# Side chains at the interface of a minibinder and an Acinetobacter protein

A loop asparagine, touched by both helices of a 64-residue minibinder, marked the binding site on the target, a CobQ/CobB/MinD/ParA nucleotide binding domain-containing protein from Acinetobacter. All structures and effects of substitutions described here were computed, not measured.

Target sequence: MILLIANSKGGVGKTSLATSFLAELAKNNAVIGVDLDSANKAASDIWSSQRTEEQGKFYYMSGNILDELKNAGREYDHVVIDAGGYDNAELRSAMVVADVILVPLKVGANSNIEGFRNTVDLIASINKTRENKARVIGVVTGKPHIGSTPEIDRAINEIVEEPNIESVNTIIGDRTWYGRAYDSYQGLTELEPENHREKKYIDIAKDEFLNLFNEVMNVE

Starting binder: MKRELAEMGAEKIREYHSLGQASHSGEISPETFERLAGEVEAVQRVLKRLIRRVDAEAEAEARR

Computed backbone of the complex, before any changes:
């Protein structure tokens, strides 16, 4: 399966989700990551630097990548594509070949909603031209610990009211454990607690991610 | 009608999240969570299908 994680803006953003999806898939599958973020290349140059092929790695791709993506889809059980924030040829190629497109919407500013809408509109325009349509899934991310009920409700409503996107039931909280895992060259489900106090909170974050993972990978 | 279906879908997302919190706090068992979350998922599948049908009807109308 070719999974594209398309993100309009940062936060518990597409890169932390992309690395966590790749790492979890790598446990039982042959996988490859594709890094389209020409500005940072953090997934390919930094996060992948301490990983083996078996653990899952991202490789930076640019230029005319359509055939390379199709070849990866045939050679690997799963391909995880971490998109950049710009509408470019690489992003459009990913949108043409992806089987599933996951679009995070971070709770907060109205510009997050605008970026989300622009991303979904681009996906919808490309998806209309495809013979085999991608499944397009929206997920609310960056839910604050302390109540922001109007912002959370606004993000949820944006997803459920959008005709070109499916919702999931999982909401991804604003959790420091994604950053801890990323900085350790890990996906979230690879992270181990350093002490017994951390174990409970890390397990909660893992369960939340795995709920999303199952909704994305097993929805039919 | 679409707004009402979307509001029901939003309520189910919040309900699922609350069930997850209750499971993590120990207020409900993992087995109870699976059962109740499964019920929420079943309702959500019906809502999503109804929303897709409403959207398809609106799209077909717009083409005429």
């Amino acid at each position: 399966m070719i999974l594209l994680i398309a993100n309009s803006k940062g936060g518990v953003g597409k890169t932390s989700l992309a690395t966590s999806f790749l790492a979890e898939l790598a446990k039982n599958n042959a996988v490859i990551g594709v890094d389209l973020d020409s500005a940072n290349k953090a997934a390919s140059d930094i996060w992948s630097s301490q990983r083996t092929e078996e653990q899952g790695k991202f490789y930076y791709m640019s230029g005319n990548i359509l055939d390379e993506l199709k070849n990866a889809g045939r050679e690997y059980d799963h391909v995880v594509i971490d998109a950049g924030g710009y509408d470019n040829a690489e992003l459009r190629s990913a949108m043409v070949v992806a089987d599933v497109i996951l679009v995070p919407l971070k709770v907060g500013a109205n510009s997050n909603i605008e970026g989300f809408r622009n991303t979904v509109d681009l996906i919808a325009s490309i998806n209309k031209t495809r013979e085999n349509k991608a499944r397009v899934i929206g997920v609310v991310t960056g839910k604050p610990h302390i109540g922001s009920t109007p912002e959370i409700d606004r993000a949820i409503n944006e997803i459920v009211e959008e005709p070109n996107i499916e919702s999931v039931n999982t909401i991804i909280g604003d959790r420091t454990w994604y950053g801890r895992a990323y900085d350790s060259y890990q996906g979230l489900t690879e992270l181990e607690p350093e002490n017994h106090r951390e174990k409970k909170y890390i397990d909660i974050a893992k369960d939340e991610f795995l709920n999303l993972f199952n909704e994305v990978m097993n929805v039919e | 009608m679409k707004r009402e279906l979307a509001e029901m879908g939003a309520e189910k997302i919040r309900e699922y999240h609350s069930l997850g919190q209750a499971s993590h706090s120990g207020e409900i068992s993992p087995e109870t969570f699976e059962r109740l979350a499964g019920e929420v998922e079943a309702v959500q599948r019906v809502l999503k299908r109804l929303i897709r049908r409403v959207d398809a009807e609106a799209e077909a109308e717009a083409r005429r």

That asparagine, N169, lay against I13 and Y16 of binder helix 1 and formed a hydrogen bond with Q44 of helix 2. Nearby, binder R14 made a salt bridge with target D153, and binder K48 hydrogen-bonded to the backbone of target S167. Each variant was compared with the parent sequence, meaning the best design up to that point.

## Helix 1 and the surface from V160 to I171

When G9L was introduced into the starting binder, predicted binding improved greatly. The glycine had made no stable contact, whereas leucine rested against target V160. Elsewhere, binder K2 and R14 gained packing against target E161 and D153, respectively, while binder I13 lost touch with target I171. Leucine plausibly both covered a hydrophobic spot and steadied the helix, and it was carried forward.

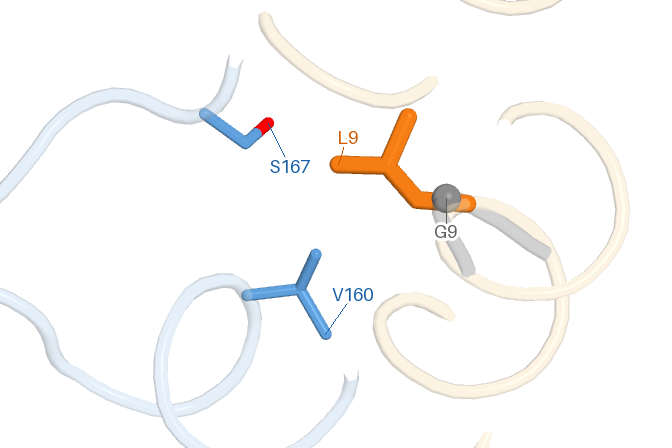
G9L beside target V160 and S167, with the old side chain in gray, the new one in orange and target residues in blue. Only one of the repeated predictions is pictured each time, with dashes for its possible hydrogen bonds; only those that persist from model to model count as bonds in the text.

I13Y was predicted to impair binding severely. Isoleucine had nestled against target I156, but with tyrosine the binder could not be placed reliably. The larger ring may have been too bulky for this space, and I13 stayed.

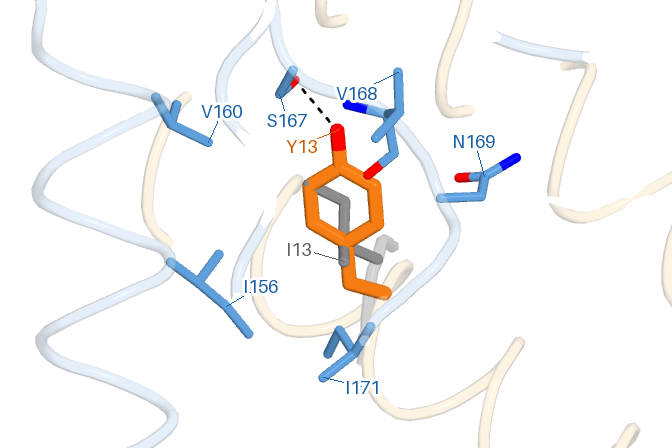
I13Y among target I156, V160, S167, V168, N169 and I171.

As for H17G, the variant was predicted to bind far more loosely and was set aside. Histidine had lain against target K143 and I171, while glycine left the binding arrangement uncertain. Removing the side chain presumably cost both that packing and some helix stability.

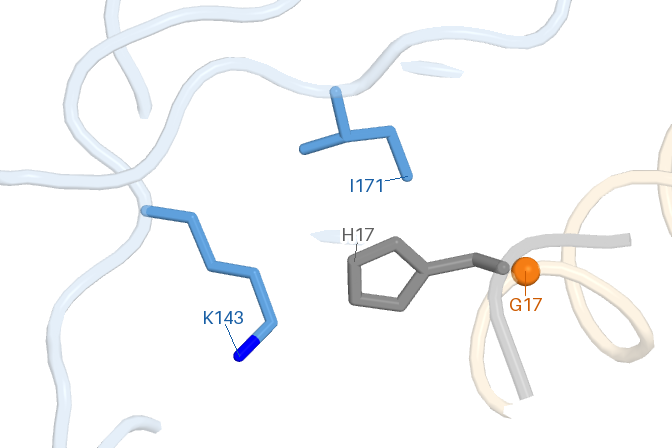
H17G laid onto the parent's pose, with target K143 and I171.

When E7Q was introduced, modelled binding was essentially unchanged. Neither glutamate nor glutamine engaged the target consistently from this helix 1 position, which suggested that its charge mattered little. The parent sequence kept E7.

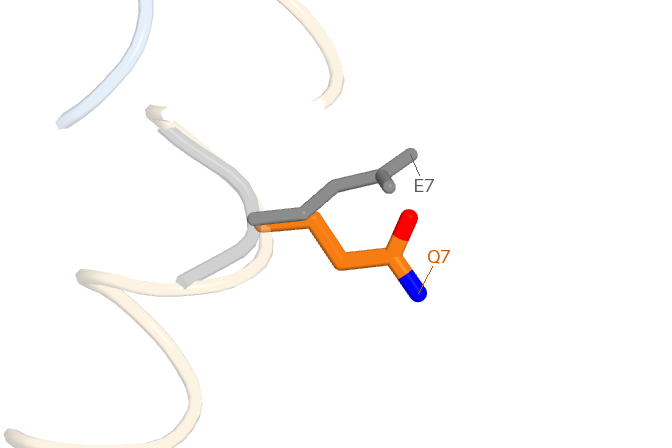
E7Q, with no target residue close enough to be drawn.

## The middle of helix 1, opposite N211 and K143

G20M was predicted to improve binding. Glycine had offered no lasting contact, but methionine reached target N211. Its long, flexible side chain can lie against even a polar neighbor, and it also favors a helix more than glycine does, so either effect may have contributed. M20 joined L9 in the parent sequence.

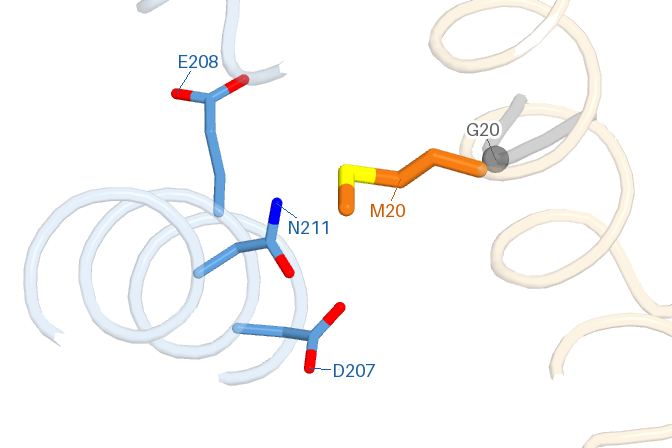
G20M near target D207, E208 and N211.

With H17Y, the binder was expected to hold the target about as well as the parent sequence did. Tyrosine preserved the packing against target K143 and I171 and added a hydrogen bond to K143, with no evident benefit. One flat ring apparently could replace another, and H17 was retained.

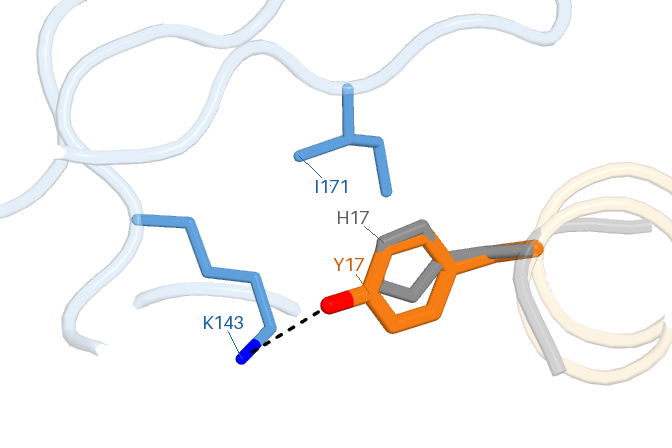
H17Y alongside target K143 and I171.

## The flanks at P163 and I204

When D55R was introduced into helix 2, predicted binding weakened sharply. Aspartate had sat against P163 in a target loop, and the arginine variant had no dependable placement. Greater length or reversed charge could have been responsible, although the proline contact alone did not explain so large a loss. D55 stayed.

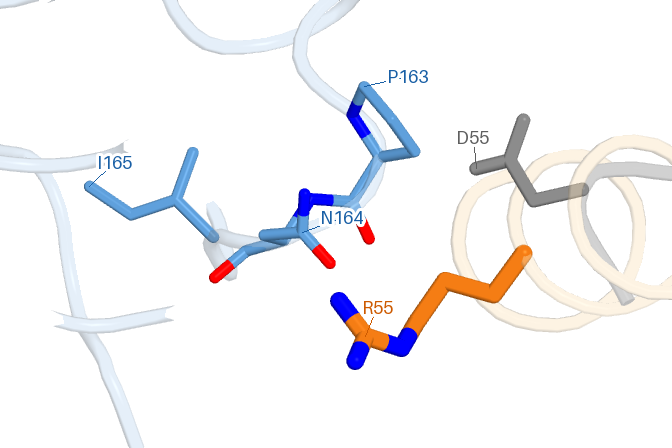
D55R laid onto the parent's pose, with target P163, N164 and I165.

H24L, late in helix 1, was expected to weaken binding a great deal. Histidine had touched target I204 and hydrogen-bonded to target D207. Leucine still touched both but could not form that bond, and the hydrogen bond from binder Y16 to target N211 also disappeared. Nonpolar contact seemed a poor replacement for these polar links, and the substitution was dropped.

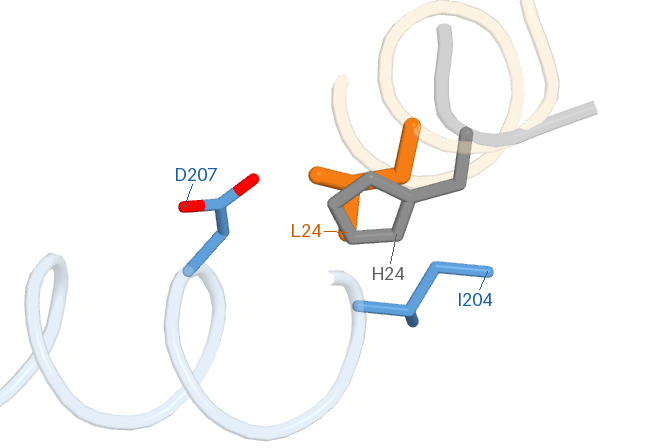
H24L next to target I204 and D207.

## The loops bearing K143, N169 and I171

In the case of H17L, much looser binding was predicted, so histidine again remained. Its contacts with target K143 and I171 gave way to a complex that could not be modelled with confidence. Taken with the glycine and tyrosine variants, this suggested that the position needed an aromatic ring and that hydrophobicity alone was insufficient.

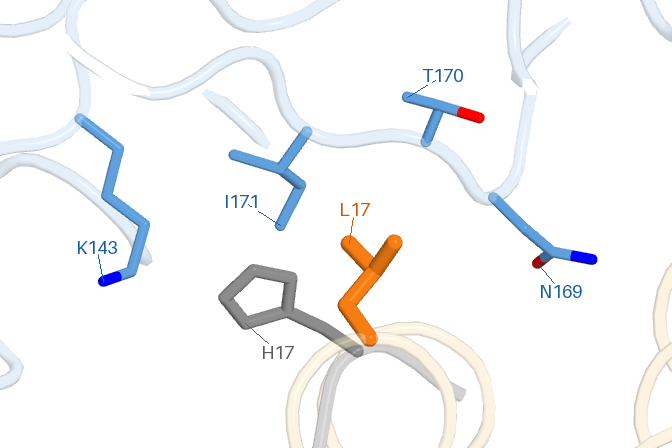
H17L laid onto the parent's pose, with target K143, N169, T170 and I171.

When E41D was made in helix 2, computed binding hardly changed. Both acidic side chains only grazed target N169, so shortening the residue apparently sacrificed little. E41 was kept.

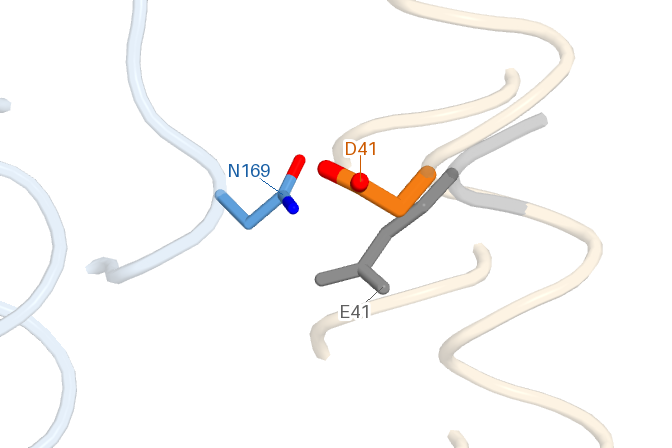
E41D near target N169.

## The target helices bearing D207 and D153

S23K was predicted to strengthen binding. Serine had lacked a regular partner at this helix 1 position, whereas lysine formed a salt bridge with target D207, the residue already engaged by binder H24. Length and positive charge together likely let it reach the carboxylate. K23 entered the parent sequence.

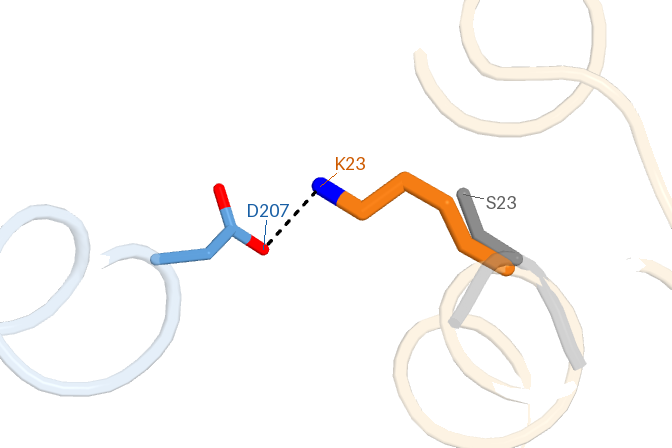
S23K beside target D207.

As for A10K, also in helix 1, predicted affinity stayed about level with that of the parent sequence. Alanine had only brushed target I156, N157 and V160. Lysine leaned against target D153 and I156 and formed a salt bridge with D153, while binder R14 gained contact with I156. The new bridge may have been redundant, since R14 already paired with D153, and the substitution was not adopted.

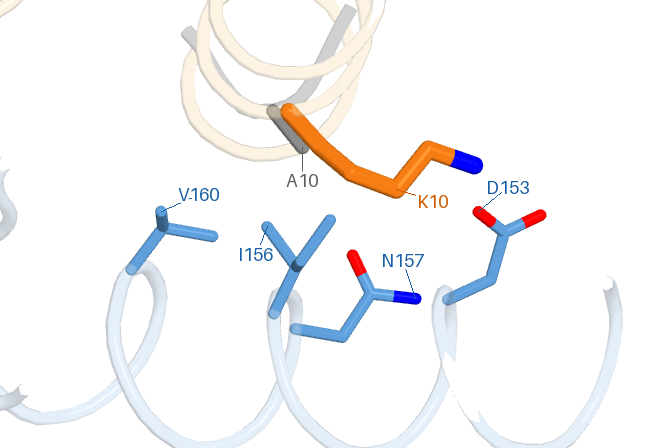
A10K among target D153, I156, N157 and V160.

## Around N169

When I13N was introduced, modelled binding fell steeply. Isoleucine's packing against target I156 was replaced by glancing contacts with I156, V160, S167, V168 and N169. A small polar amide presumably suited this largely hydrophobic patch poorly. Together with I13Y, the result implied that both size and nonpolar character mattered, and I13 remained.

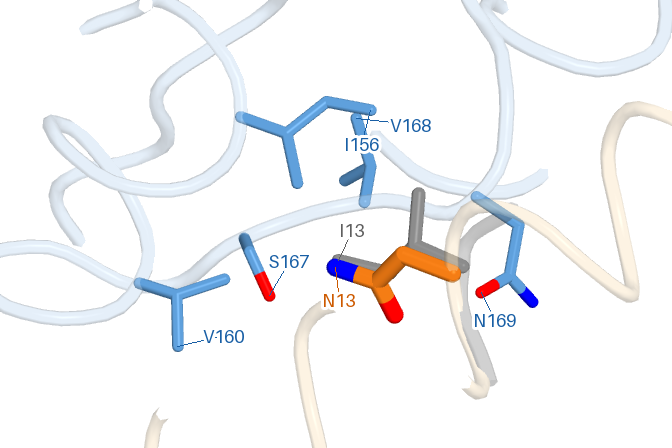
I13N with target I156, V160, S167, V168 and N169.

E41F was expected to impair binding and was not kept. Phenylalanine, like glutamate, only skimmed target N169, so the contacts did not explain the loss. Since aspartate had been tolerated, the position may have preferred an acidic or polar group.

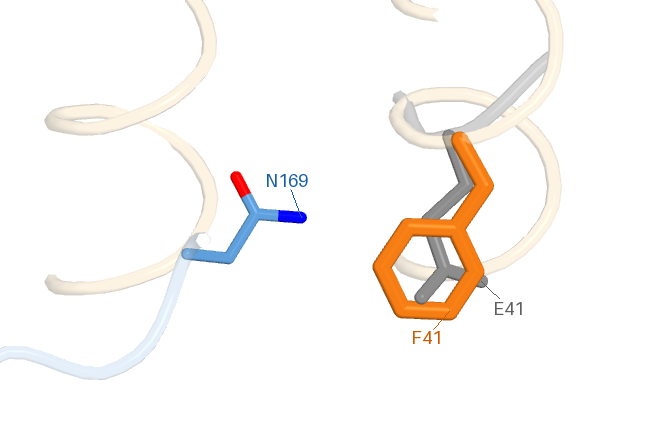
E41F close to target N169.

With Y16D, the binder was predicted to attach far more weakly, so tyrosine stayed. Aspartate still met target N169 but lacked tyrosine's hydrogen bond to target N211. It was likely too short to link the loop to that helix as the ring and its hydroxyl had done.

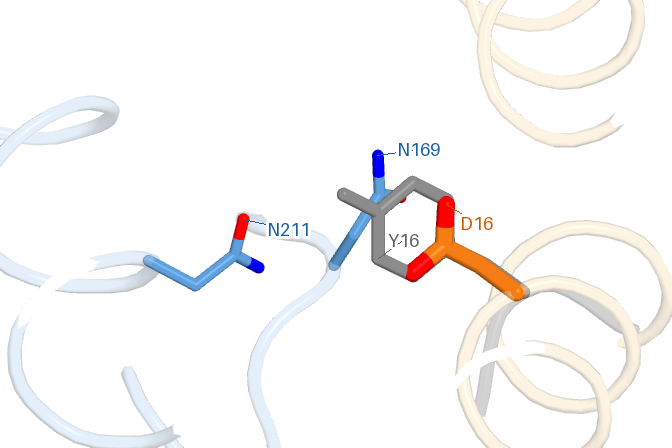
Y16D with target N169 and N211.

## The interface as a whole

The best design combined G9L, G20M and S23K. It was predicted to bind far better than the starting binder, through a confidently modelled interface.

Final binder: MKRELAEMLAEKIREYHSLMQAKHSGEISPETFERLAGEVEAVQRVLKRLIRRVDAEAEAEARR

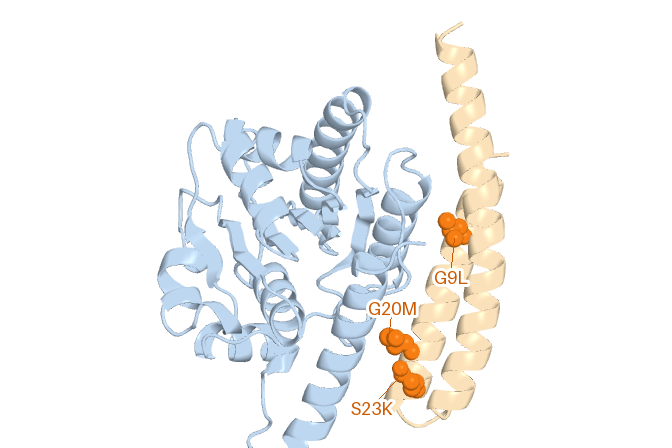
The whole final complex, with the target in pale blue, the binder in pale orange and side chains that differ from the start as orange spheres.

The predictions favored an interface carried mainly by binder helix 1. They called for aliphatic side chains at 9 and 13 against target V160 and I156, tyrosine at 16 spanning target N169 and N211, and an aromatic ring at 17 against target K143 and I171. Further along, they favored methionine at 20 on target N211, with lysine at 23 and a hydrogen-bonding histidine at 24 facing target D207. On helix 2, aspartate at 55 was worth preserving. Binder R3, R14, Q44 and K48 supplied polar links to target E161, D153, N169 and S167, respectively, although no variant tested them.

The changes to avoid, by these predictions, were a bulky ring or polar amide at 13, loss of the rings at 16, 17 or 24, phenylalanine at 41 and arginine at 55. The predicted gains came where a small residue with no stable partner gave way to a longer one that reached the target.